Side-chain substitutions in a minibinder against a flavin reductase-like protein

Our target was a flavin reductase-like domain-containing protein from Pseudomonadota. The site spanned several of its strands, along with neighbouring loops and helices, and facing it was a three-helix minibinder of 68 residues. Nothing here was measured; every structure and every effect on binding was predicted.

The target sequence was: MGRFAGAVNVITTEEHGAPSGLIATAVCSLSFDPPSVLVCVNKTASAHDVILRRGAFAVNLLSPTLSHVANRFQTRKGSDRFEESCWAAGKTGAPLLKGAPMALDCRLSHTYDGYSHSVLIGIVEDVRLAEGDSHNSLLWQGRRYHTPIEFVELVRRPADVRVVLDEMLF

The starting binder was: SMSPLEQNYNAAASVAFAFDFSKAPTKEKKREVVEEALRTAARLRRNGLVELANAFFDAIIEVDRGSQ

We'll compare each variant with its parent, meaning the best design up to that point. Substitutions were always in the binder.

Variant 1. We begin with A42D, in the binder's second helix, where alanine had no steady contact with the target. The binder bearing it was predicted to engage less tightly than the parent. No reliable bound arrangement emerged, so contacts could not explain why, and the starting design stayed.

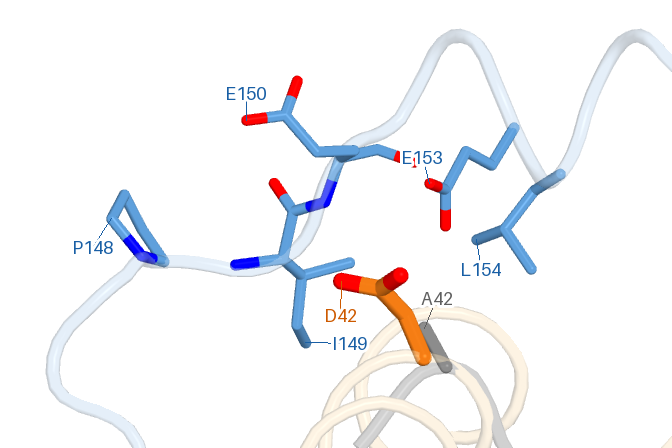
A42D is laid onto the parent's pose near target E150, E153 and L154, with the old side chain gray, the new one orange and target residues blue. Here and below, any dashes link polar atoms that lie close in one sampled model; the text follows the consensus of the predictions, so the two can differ.

Variant 2. D64V replaced a third-helix aspartate that also lacked a steady partner. In terms of predicted binding, this variant was improved. The binder shifted, its new valine settled against target V164 and M168, and its R31 reached target F170. A nonpolar side chain probably suited that greasy helical surface better than a carboxylate, which is costly to strip of water. This became the parent.

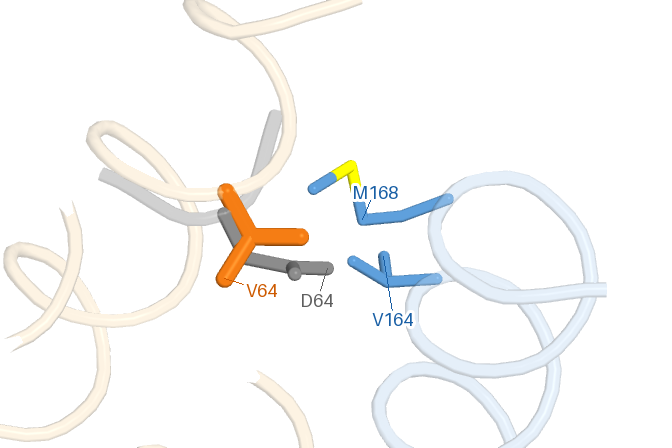
D64V is shown with target V164 and M168.

Variant 3. Next, A12M came together with A42D. The first-helix A12 had touched target L61, and A42 by now rested on target L154. The pair seemed to help modelled binding greatly. In a shifted pose, M12 reached target V27, V59, L61, M102 and L104, while D42 lay against target P158. Methionine plausibly filled a hydrophobic hollow too deep for alanine, although neither substitution was tried alone on this parent. Both were carried forward.

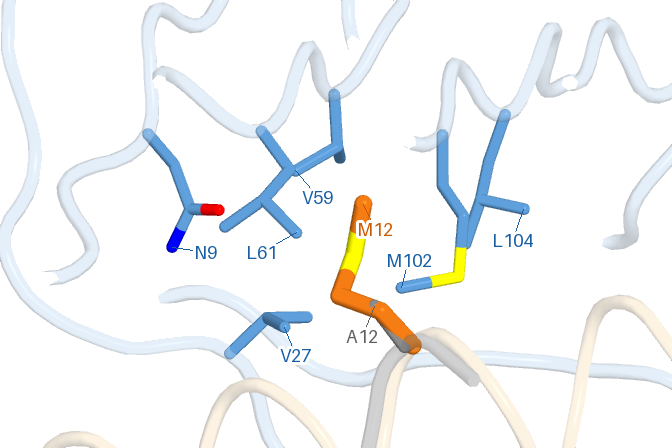
A12M is shown among target V27, V59, L61, M102 and L104.

Variant 4. N8F and S14I both fell in the first helix. N8 had hydrogen-bonded to target N9 and the backbone of target V27, and S14 had touched target F32. This binder was computed to hold far less tightly than the parent and could not be placed with confidence. Phenylalanine's inability to make those hydrogen bonds was one possible cause, and crowding by isoleucine another.

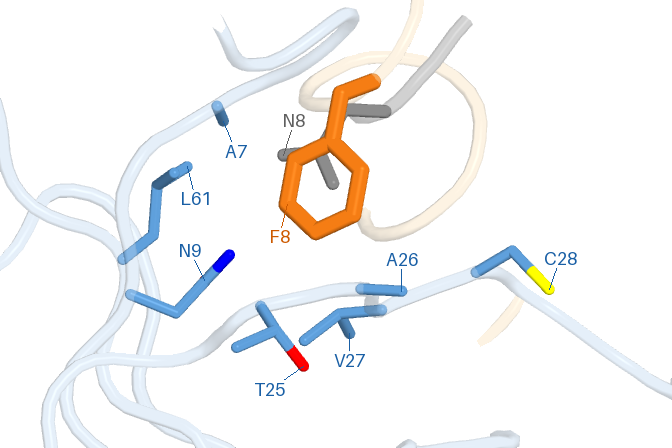
N8F is shown with target A7, N9 and V27.

Variant 5. D58Y changed a third-helix aspartate that formed a salt bridge with target R156. Predicted binding was impaired. The tyrosine found no lasting partner, the pose moved, and binder K27 and R31 let go of target L169. Giving up a charge pair for nothing in return was the likely cost.

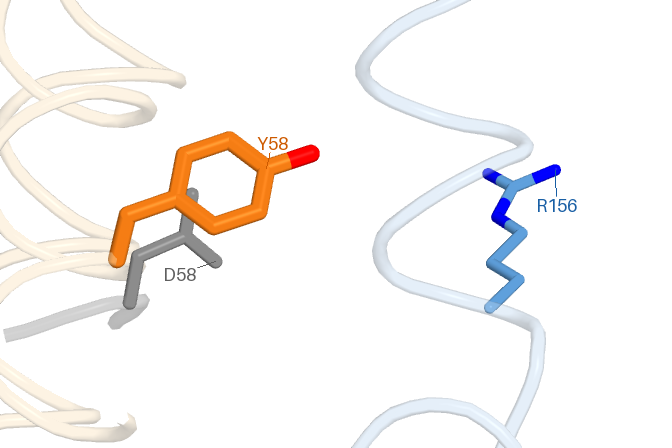
D58Y is shown beside target R156.

Variant 6. Now take R45W with E51L. Binder R45 had lain against target V155 and R157, close to the latter's like charge, and E51 had hydrogen-bonded to target T147. The change seemed to hurt predicted binding badly, and left no trustworthy pose. Perhaps the lost hydrogen bond or the added bulk outweighed any relief from repulsion.

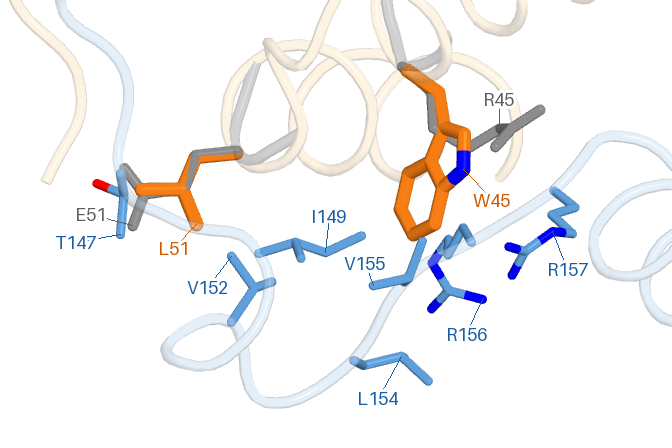
R45W and E51L are laid onto the parent's pose near target T147, V155 and R157.

Variant 7. F19R replaced a first-helix ring that rested on target P35 and the strand from V124 to V127. With arginine there, the binder was expected to engage far less tightly than the parent. No convincing complex formed. You might have hoped for pairing with target E125 or D126, but this patch apparently preferred a flat, nonpolar face.

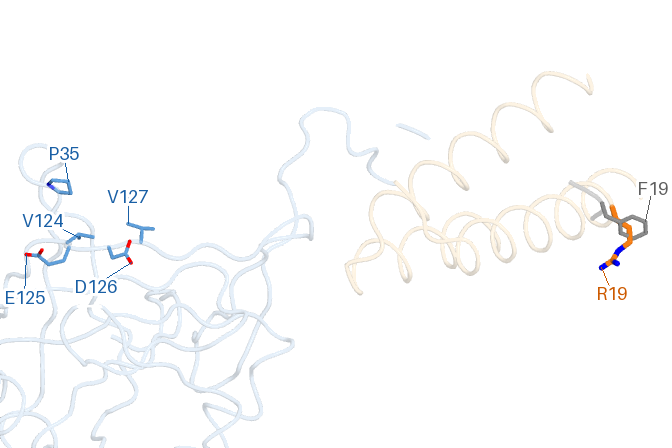
F19R is shown with target P35 and V124 through V127.

Variant 8. L5A was paired with N54F. Binder L5 had touched target G6 and A7, while N54 had hydrogen-bonded to the backbone of target L154 and R156. Computed binding was weakened. The binder moved, with the alanine only grazing target F4 and A7 and the phenylalanine making no steady contact. Either the reduced packing or the missing hydrogen bonds could have been responsible.

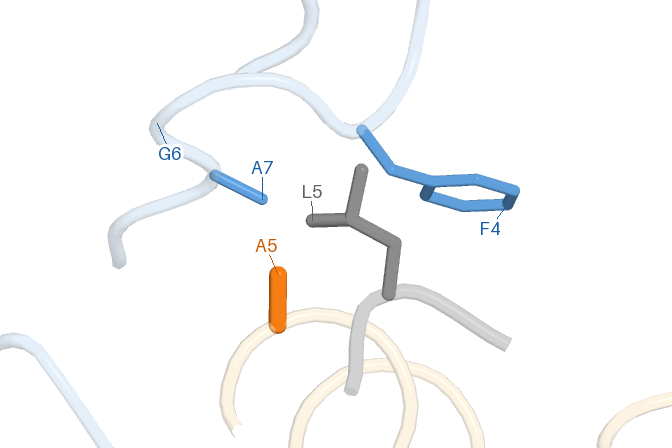
L5A is shown with target F4, G6 and A7.

Variant 9. K30I and E51W replaced a second-helix lysine that brushed target L169 and the third-helix glutamate bonded to target T147. Together they appeared to hurt modelled binding severely, and the pose became uncertain. As in variant 6, loss of the glutamate was a suspect, but it was never changed alone.

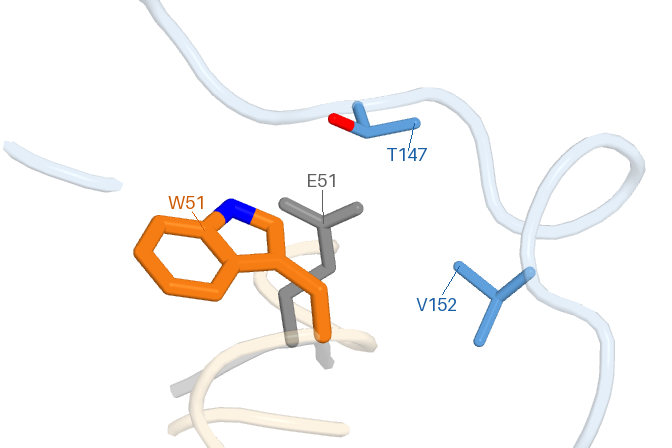
E51W is laid onto the parent's pose beside target T147 and V152.

Variant 10. L5A returned, now with F19Q. The leucine had met target G6 and A7, and the ring had covered target P35 and V124 through V127. This binder was predicted to grip far less tightly than the parent, with no dependable pose. Both substitutions may have contributed, though the result agreed with F19R in suggesting that a polar side chain was a poor stand-in for that ring.

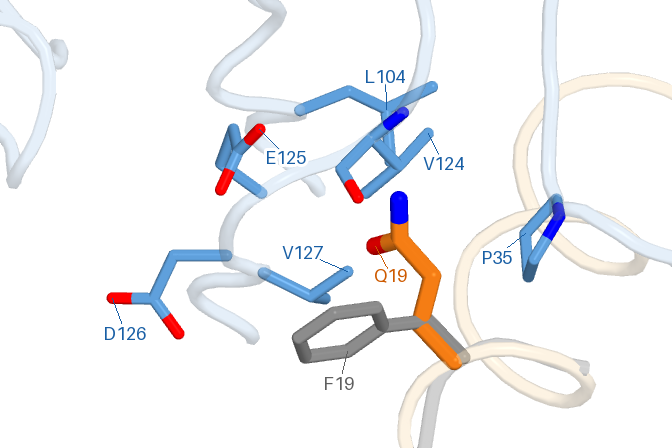
F19Q is laid onto the parent's pose near target P35, V124 and V127.

Variant 11. Then came K27Y with V64L. Binder K27 had touched target L169, and V64 had nestled among target L165, M168 and L169. Predicted binding was greatly impaired. In a shifted pose, the tyrosine hydrogen-bonded to target D166 and met L169 and F170, while the leucine kept target L165 and M168. Binder positions 31, 34 and 64 all lost target L169, so the larger side chains may have disturbed the fit despite making new contacts.

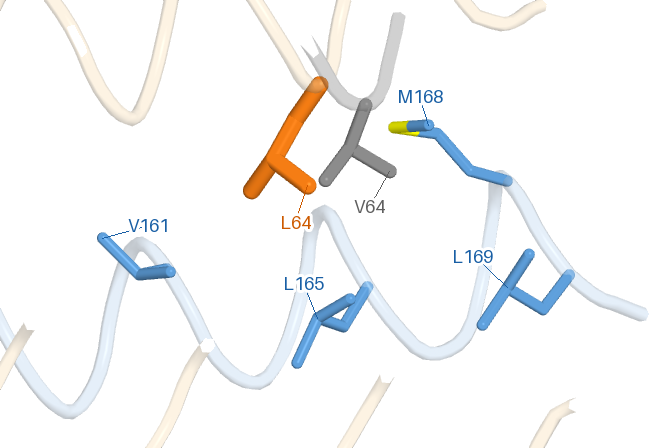
V64L is shown with target V161, L165, M168 and L169.

Variant 12. F57W and A59M enlarged two third-helix residues. F57 had contacted target R156, R157, P158 and V161, and A59 had just skimmed target F32. The pair seemed to hurt computed binding. The tryptophan retained only target R157 and P158, while the methionine leaned on target F32. The bigger ring possibly fitted less well, but the two effects could not be separated.

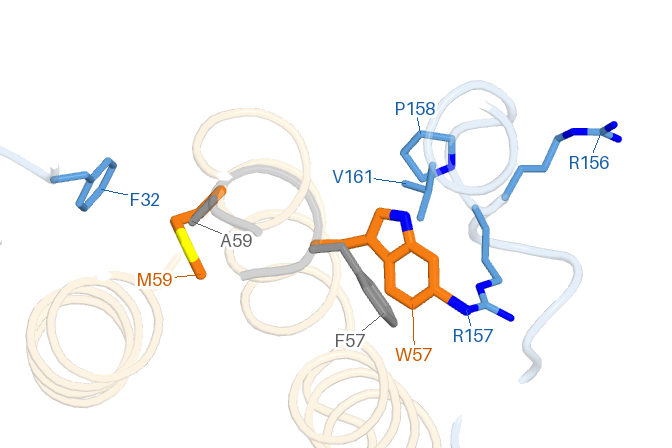
F57W and A59M are shown with target F32, R157, P158 and V161.

Variant 13. E62F swapped a third-helix glutamate lying against target F32. The resulting binder was modelled as engaging less tightly than the parent. The new ring still met target F32, but the pose slid and binder K27 and R31 lost target L169. Pairing two aromatic rings apparently did not repay that disruption.

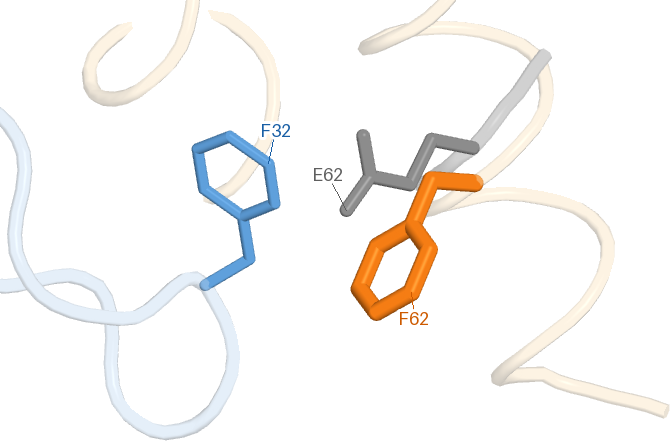
E62F is shown beside target F32.

Variant 14. With variant 3 still the parent, D20L was combined with F57E. D20 had lightly touched target V127 and L129, and F57 had lain along target R156 to P158 and V161. Predicted binding was improved. The leucine remained at the fringe, while the glutamate kept contact with target R157 and V161 and formed a salt bridge to that arginine. Charge pairing was a plausible reason, though leucine might also have steadied the first helix. This became the parent.

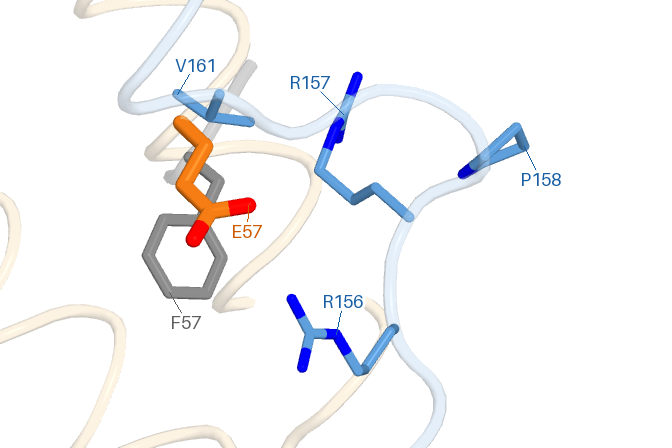
F57E is shown with target R156, R157, P158 and V161.

Variant 15. M12I altered the methionine seated among target V59, L61, M102 and L104. The change seemed to do essentially nothing to predicted binding. Isoleucine touched the same residues plus target V27, suggesting that the hollow accepted either hydrophobic shape. The parent kept its methionine.

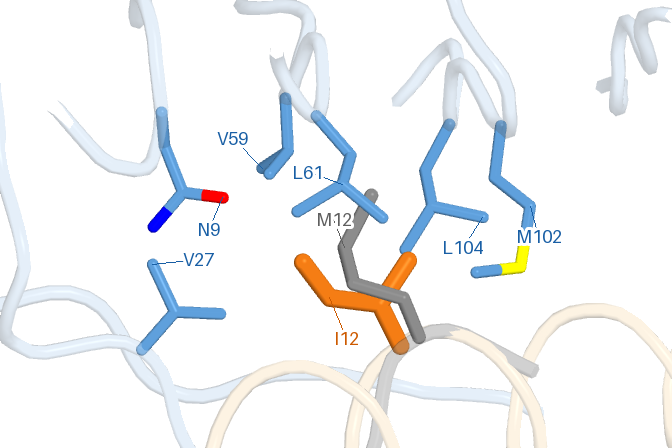
M12I is shown among target V27, V59, L61, M102 and L104.

Variant 16. N8D was made with S14T. Binder N8 had touched target V8 and hydrogen-bonded to target N9, and S14 had met target F32. This binder was predicted to engage far less tightly than the parent. The aspartate touched target A7 without making the hydrogen bond, while the threonine stayed on target F32. Trading a neutral amide for a charge may have been costly, but positions 8 and 14 only ever changed together.

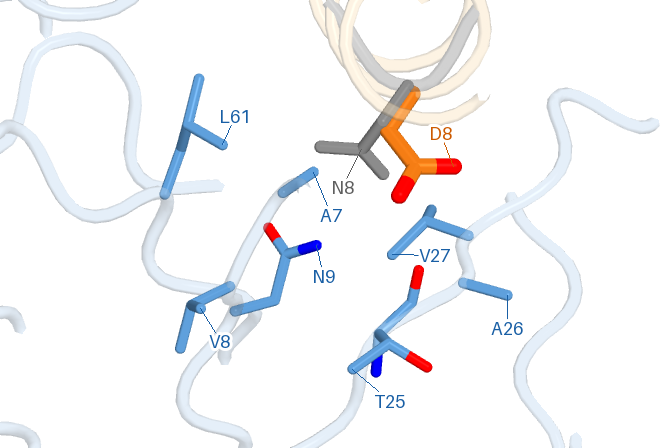
N8D is shown with target A7, V8 and N9.

The best design overall was variant 14, which carried A12M, D20L, A42D, F57E and D64V. Its predicted binding was far better than that of the start, and its interface was modelled with confidence.

Its sequence was: SMSPLEQNYNAMASVAFAFLFSKAPTKEKKREVVEEALRTADRLRRNGLVELANAFEDAIIEVVRGSQ

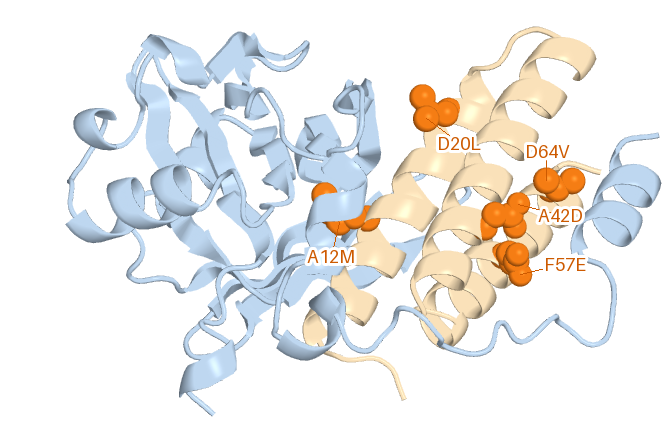
The final complex is shown with the target pale blue, the binder pale orange and the side chains that differ from the start as orange spheres.

So what did this target want? The predictions favored hydrophobic anchors on the binder: phenylalanine at 19 over target P35 and the nearby strand, methionine or isoleucine at 12 in the hollow around target L61 and M102, and valine at 64 against target L165, M168 and L169. Positions 19 and 64 had the more direct support, from single substitutions.

Around those anchors, they favored polar partners. Binder D58 and E57 both paired with target R157 in the final model, and D42 paired with target R162, although that aspartate had been unfavorable alone in the starting design. Paired substitutions argued, less firmly, for keeping binder N8, S14, E51 and N54.

What the predictions disfavored was a polar residue at binder position 19, or an aromatic ring in place of the acids at 58 and 62. Indeed, every variant that introduced a new aromatic side chain fared worse than its parent. Nonpolar side chains looked most useful where the target offered a nonpolar surface with room to receive them.